Biochemist: This site on a KTSC domain containing protein from Pachyviridae mixes acidic side chains, which are costly to strip of water, with nonpolar ones that favor burial. How does an antibody Fv satisfy both? Both Fv chains and the target are numbered sequentially.

The target: MNKIEWIPVNSSQIKGIGHDGDLTLYIKFKRKDTVYSYWPIENIQFIEFKDAESIGSYFHQNLKMNKTLVITNESKKNT

The starting Fv: VH: QVQLQQSGPGLVKPSGTLSLTCAVSGASVIDLKYWSWVRQSPGRGLEWIGGIHASEITFYSPSLKSRVTMSVDQPKNQFSLHLTSVTAADTAVYYCARLGGRGDYWGQGTLVTVSS VL: DIQLTQSPSSLSVSVGDRVTITCRASQAISNNFAWYQQKPGKAPKLLLYAVSTLYSGVPSRFSGSGSGTDFTLTISSLQPEDFATYYCQHLGPETFFGGGTKVEIK

Here is the predicted structure of the unmutated complex.
């Protein structure tokens, strides 16, 4: 069973990032603490994101509106 | 050790339905969340058929999308492929697989022949 | 639809040769990019994933590079066990394999 460790980040839009250890990246945004998932993202790519000089620039260049990913609003899911 | 064991008929009549099942051992089908089917026609390359996430979201090859269905059976720790309206062009070795760097696992392969 | 085109389709090489195989995507793709090796009668084996990361147990003579539309697999010094067919692959909601490159003994 995978745990998600949330990592706080320094960004104007992003509060924290996490990875399930497999193929799913999670991003928590500062606006309403909205959580999105990004699939597929290998763990090595998550490490590159975490260690990027600018989290915001990496997100914009590689993840935002990327047609080769499935992007899901996890905050819209009902309990 | 994670192992994928395939089962299903190796001979299907034209216009019939190809049905294969992949039994997973050594891991839970819901813990390794994404599972795929890949086929290879004789003397040709690999063709991804589709994949199913453990949440039952499916992704299908555009060329096969109208004829393919996949499912997960969590109690049996299995996932399955159904391909309808088969023709001789669907004759191939079919593999179930788990793709990715956390663990890349393939079934033994099943030759399915569509006999006219 | 994304299409992956491998070059060359086949190679005749000798043990010890440096082998380079290329894979071109019809449009820019993510770095969820892999290389597979397949021998006759066997399932494919993962060599590299995330462009350049070696899968567990894969010898360091295999390396990968690239981004966007152009990706490369290199075998620095071919060994007898490396005669096989190699496939590139992009993992995504629609997953694609290249057409394959057969590497055979000269």

Structural biologist: Every structure and outcome here is computed; none is measured. At the start, heavy-chain K33 and R98 form salt bridges with target D20 and D22. Heavy-chain Y34 and F59 and light-chain P93 gather around target W39, while light-chain N32 hydrogen-bonds to the backbone of target P40.

Biochemist: Does heavy-chain L32K/F59I/R98F with light-chain Y49A raise binding?

Structural biologist: No, predicted binding falls. The smaller side chains at heavy-chain 59 and light-chain 49 give up packing against target W39, V70 and E42, and heavy-chain K32 finds no partner. The pose shifts, and the salt bridges to target D20 and D22 go. No single substitution can be blamed, and the start remains the template.

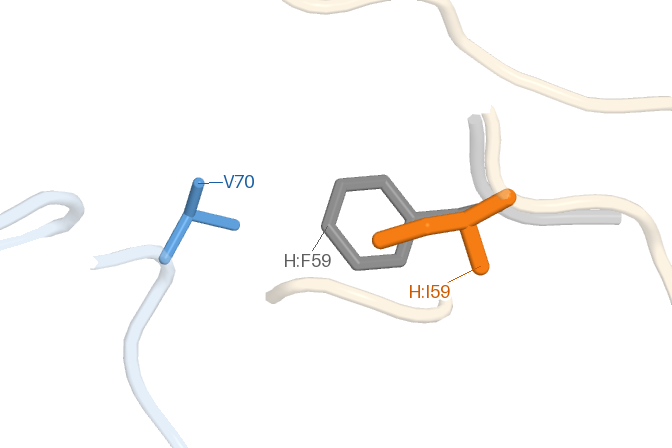
Heavy-chain F59I near target V70, with the old binder laid onto the new pose, the old side chain gray, the new one orange and target residues blue. Each close-up shows one of several predicted models, with close polar atoms joined by dashes; the text counts only contacts that most of the models share.

Biochemist: Would light-chain N31F lose grip on the target?

Structural biologist: No, its predicted grip tightens. This CDR-L1 asparagine has no steady partner, whereas phenylalanine lies against target E42 and helix residues I44, Q45 and E48. The ring probably covers the isoleucine and the methylene groups of its polar neighbors, outweighing contacts lost as the pose shifts. This becomes the template.

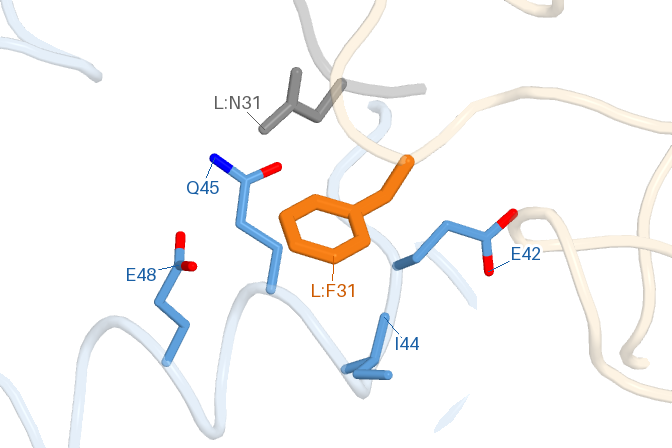
Light-chain N31F with target E42, I44, Q45 and E48.

Biochemist: What does heavy-chain Y34E with light-chain A50Y do to the interaction?

Structural biologist: It loosens it greatly in the prediction. Light-chain A50 rests on target E42; tyrosine reaches the helix and hydrogen-bonds to E48, but the pose moves and light-chain F31 loses most of its packing. The rings may compete for one patch. Heavy-chain E34 still meets target W39, though with a charge replacing a ring. Neither is kept.

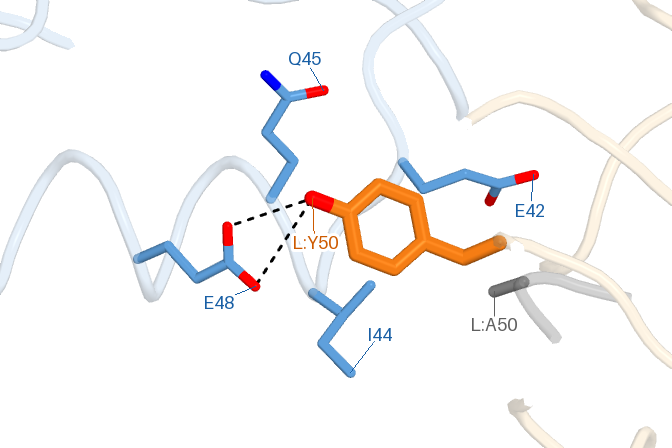
Light-chain A50Y with target E42, I44, Q45 and E48.

Biochemist: Is light-chain F31A a gain, a loss or neutral?

Structural biologist: A predicted loss. Alanine only grazes target E42 and Q45 and misses I44 and E48, suggesting that this position needs reach as well as nonpolar character. Phenylalanine stays.

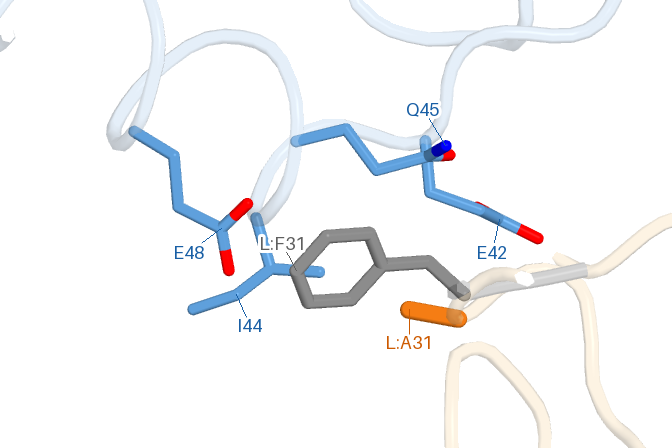
Light-chain F31A with target E42, I44, Q45 and E48.

Biochemist: Does heavy-chain H53Y raise binding?

Structural biologist: No, predicted binding is flat. In CDR-H2, histidine already packs against target W39. Tyrosine extends that to V70 without evident benefit, so the template stands.

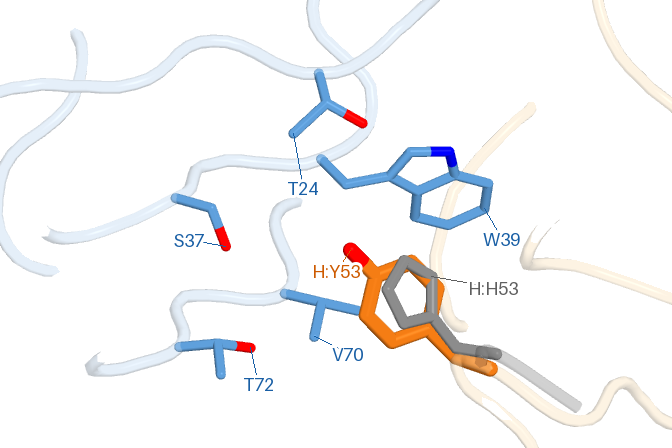
Heavy-chain H53Y with target W39, V70 and nearby strand residues.

Biochemist: Would heavy-chain K33R weaken the grip?

Structural biologist: No, the modelled grip stays about the same. Both side chains are long, positive donors, and both hydrogen-bond to target Y26 from CDR-H1. Lysine is retained.

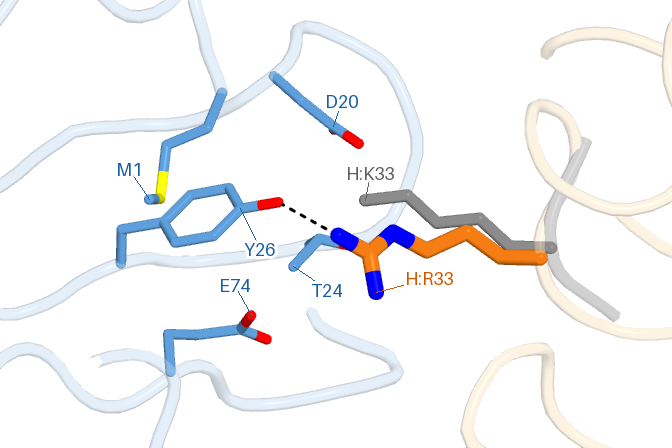
Heavy-chain K33R near target D20, T24 and Y26.

Biochemist: What does heavy-chain Y34L with light-chain N32W do?

Structural biologist: It sharply loosens the predicted interaction. The design removes a ring from target W39 and puts a bulky indole where asparagine skims P40 and E42. Either could be disruptive, but the pose is too uncertain for new contacts to be read. Both are dropped.

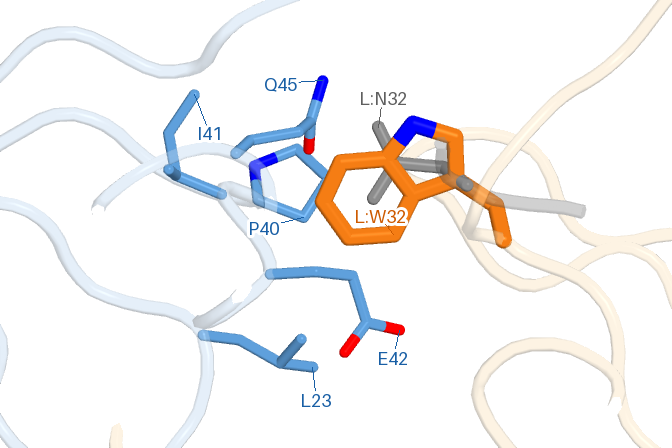
Light-chain N32W near target L23, P40 and E42.

Biochemist: Gain, loss or neutral for heavy-chain H53Y/A54R?

Structural biologist: A predicted gain. Tyrosine again spans target W39 and V70. Where alanine has no steady contact, arginine forms a salt bridge with target E74, despite the like charge of K77 nearby. Since H53Y alone is neutral, the arginine probably supplies the benefit, perhaps helped by the tyrosine. Both enter the template.

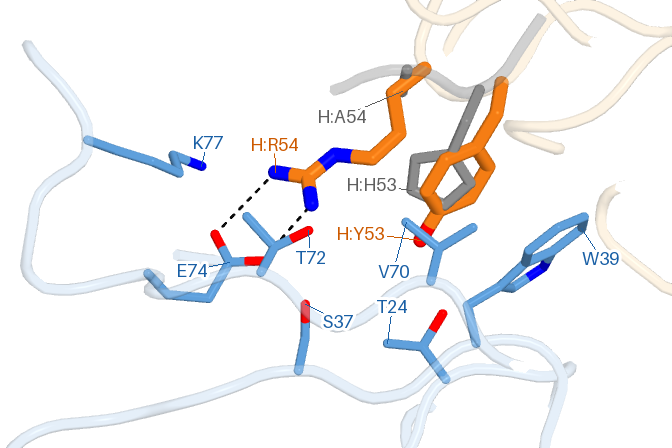
Heavy-chain H53Y/A54R with target W39, V70, E74 and K77.

Biochemist: Does heavy-chain Y34L/R54S/F59I with light-chain S30F improve binding?

Structural biologist: No, predicted binding drops steeply. On the heavy chain, serine loses the bridge to target E74, I59 hardly reaches V70, and K33 loses its links to D20 and Y26, although L34 still meets W39. Light-chain F30 finds no steady partner. The damage may be cumulative, and the template is unchanged.

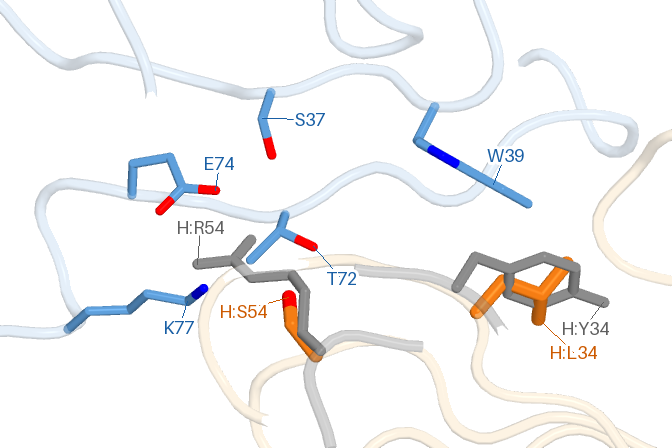
Heavy-chain Y34L/R54S near target W39, E74 and K77.

Biochemist: Would heavy-chain Y53H with light-chain F31N lose grip?

Structural biologist: Yes, the predicted grip loosens greatly. Histidine keeps the contacts with target W39 and V70, but asparagine abandons the helix. The pose shifts, and light-chain N32 loses its hydrogen bond to target P40. Earlier single substitutions point to the missing phenylalanine as the likelier cause. Neither reversion is kept.

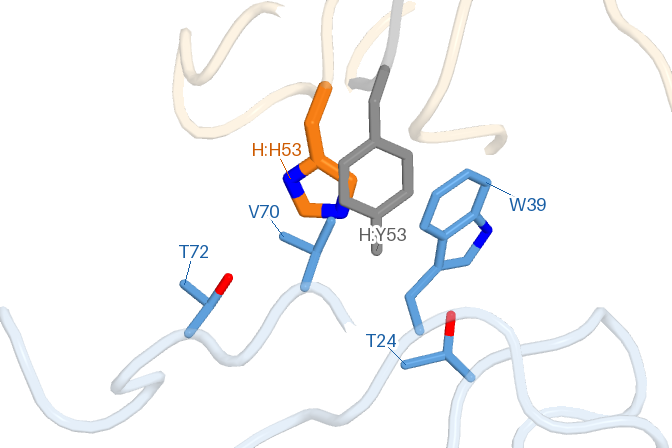
Heavy-chain Y53H with target T24, W39, V70 and T72.

Biochemist: What does heavy-chain E56G do to the interaction?

Structural biologist: It is predicted to loosen it. Neither residue steadily touches the target, and heavy-chain K33 even gains a hydrogen bond to target T24, so contacts don't explain this. Glycine might make CDR-H2 too flexible. Glutamate stays.

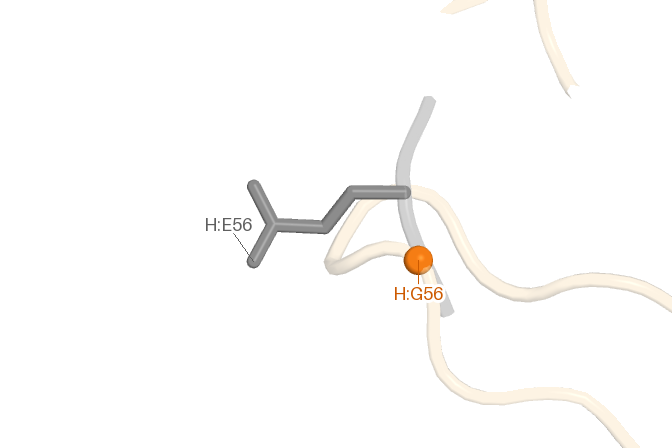
Heavy-chain E56G, with no target residue close enough to draw.

Biochemist: How would you label heavy-chain R102F with light-chain L91V?

Structural biologist: A large predicted loss. The CDR-H3 arginine hydrogen-bonds to the backbone of target G21 and lies against D22. Phenylalanine spreads over H19, G21, D22 and N43, but offers this polar surface neither a donor nor a positive charge. Valine also gives up leucine's slight contact with target L23, so the cause may be shared. Both are discarded.

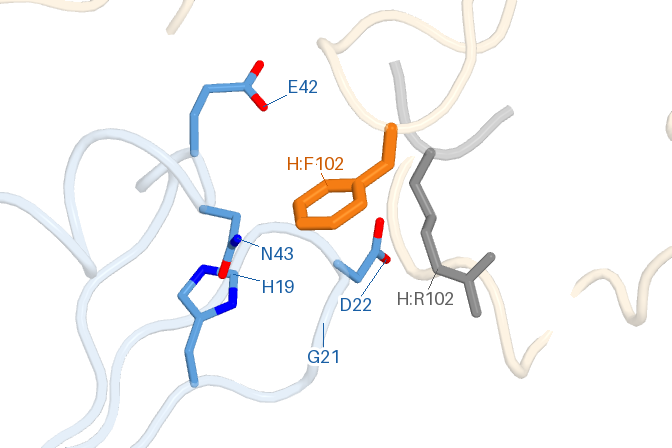
Heavy-chain R102F with target H19, G21, D22 and N43.

Biochemist: Does heavy-chain R98Y with light-chain L91F raise binding?

Structural biologist: No, computed binding is level. In CDR-L3, phenylalanine fills out against target L23, W39 and P40, where leucine makes only glancing contact. But tyrosine forfeits the salt bridge to target D22, and heavy-chain R102 loses its bond to G21. Those effects may cancel. The template stands.

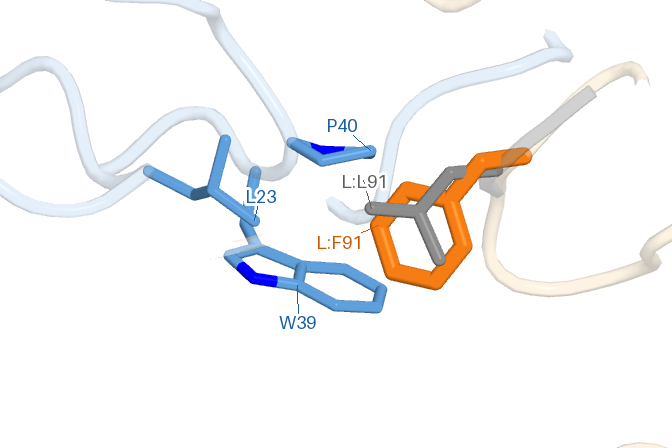
Light-chain L91F with target L23, W39 and P40.

Biochemist: Would heavy-chain R102H with light-chain N32F lose grip?

Structural biologist: Yes, its predicted grip loosens. Histidine leaves target G21 and D22 for N43. Light-chain F32 packs against target L23, P40 and E42 but cannot replace asparagine's hydrogen bond, and neighboring F31 slips off E42 and I44. New contacts elsewhere apparently don't compensate, and neither substitution is kept.

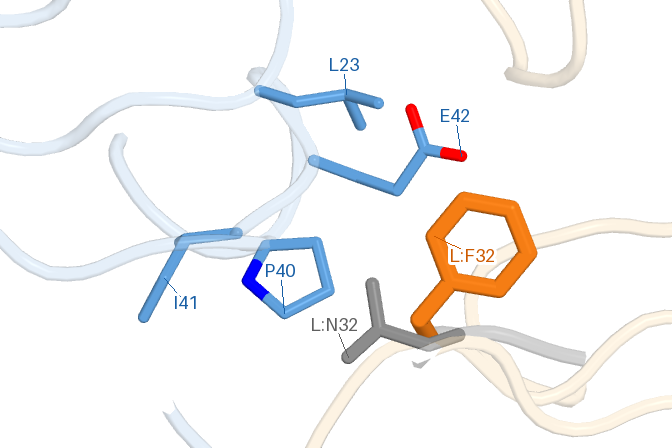
Light-chain N32F with target L23, P40 and E42.

Biochemist: What does heavy-chain W35I/L99M with light-chain L91F/P93A do?

Structural biologist: It tightens the predicted interaction. Light-chain F91 settles against target W39 and P40, this time with heavy-chain R98 in place. Light-chain A93 gives up proline's packing on target W39 and T68 through V70 but forms a backbone-to-backbone hydrogen bond with T68, plausibly using the amide hydrogen that proline lacks. Heavy-chain 35 and 99 have no steady target contact before or after, so any effect is presumably indirect. All are carried forward, with no individual credit.

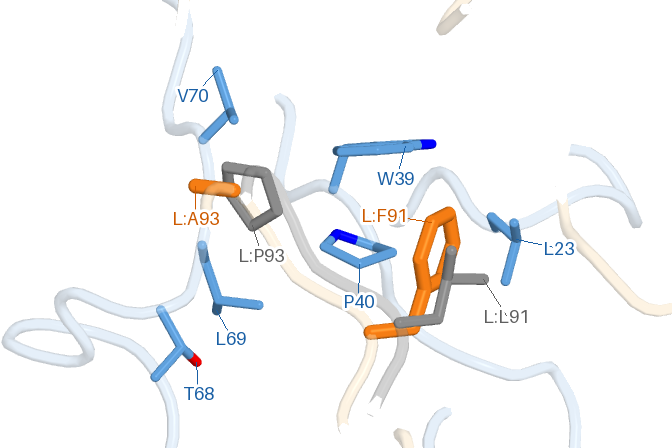
Light-chain L91F/P93A with target W39, P40, T68 and V70.

Biochemist: Which design is best overall?

Structural biologist: That last one, combining heavy-chain W35I/H53Y/A54R/L99M with light-chain N31F/L91F/P93A. Its predicted binding is far better than the start's, and its interface is modelled with confidence.

Its sequence: VH: QVQLQQSGPGLVKPSGTLSLTCAVSGASVIDLKYISWVRQSPGRGLEWIGGIYRSEITFYSPSLKSRVTMSVDQPKNQFSLHLTSVTAADTAVYYCARMGGRGDYWGQGTLVTVSS VL: DIQLTQSPSSLSVSVGDRVTITCRASQAISFNFAWYQQKPGKAPKLLLYAVSTLYSGVPSRFSGSGSGTDFTLTISSLQPEDFATYYCQHFGAETFFGGGTKVEIK

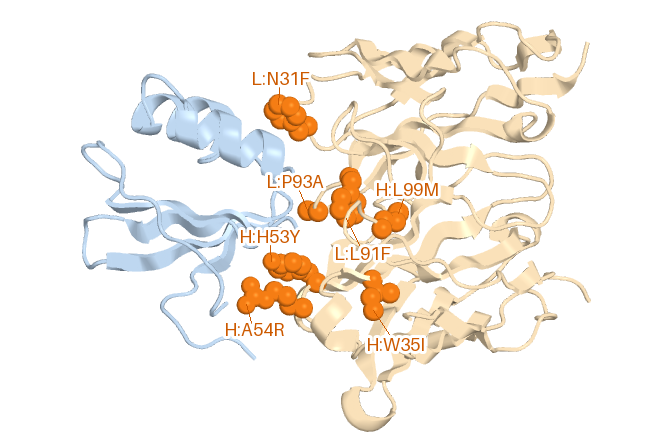
The final complex, with the target pale blue, the binder pale orange and side chains that differ from the start as orange spheres.

Biochemist: So what does this target want from a binder?

Structural biologist: The predictions most clearly favor an aromatic ring at light-chain 31, against the target's helix. They also favor rings at heavy-chain 34, 53 and 59 and light-chain 91 over the target's W39, P40 and V70 surface, though histidine and tyrosine do about equally well at 53. Around these, they favor positive side chains at heavy-chain 33 for target D20, 54 for E74, and 98 and 102 for the D22 loop, plus hydrogen bonds from light-chain N32 and A93 to the target backbone.

They argue against shrinking light-chain 31 or putting glycine at heavy-chain 56. Less certainly, because these come only in combinations, they disfavor bulky rings at light-chain 32 and 50 and replacing heavy-chain Y34, F59 or R102.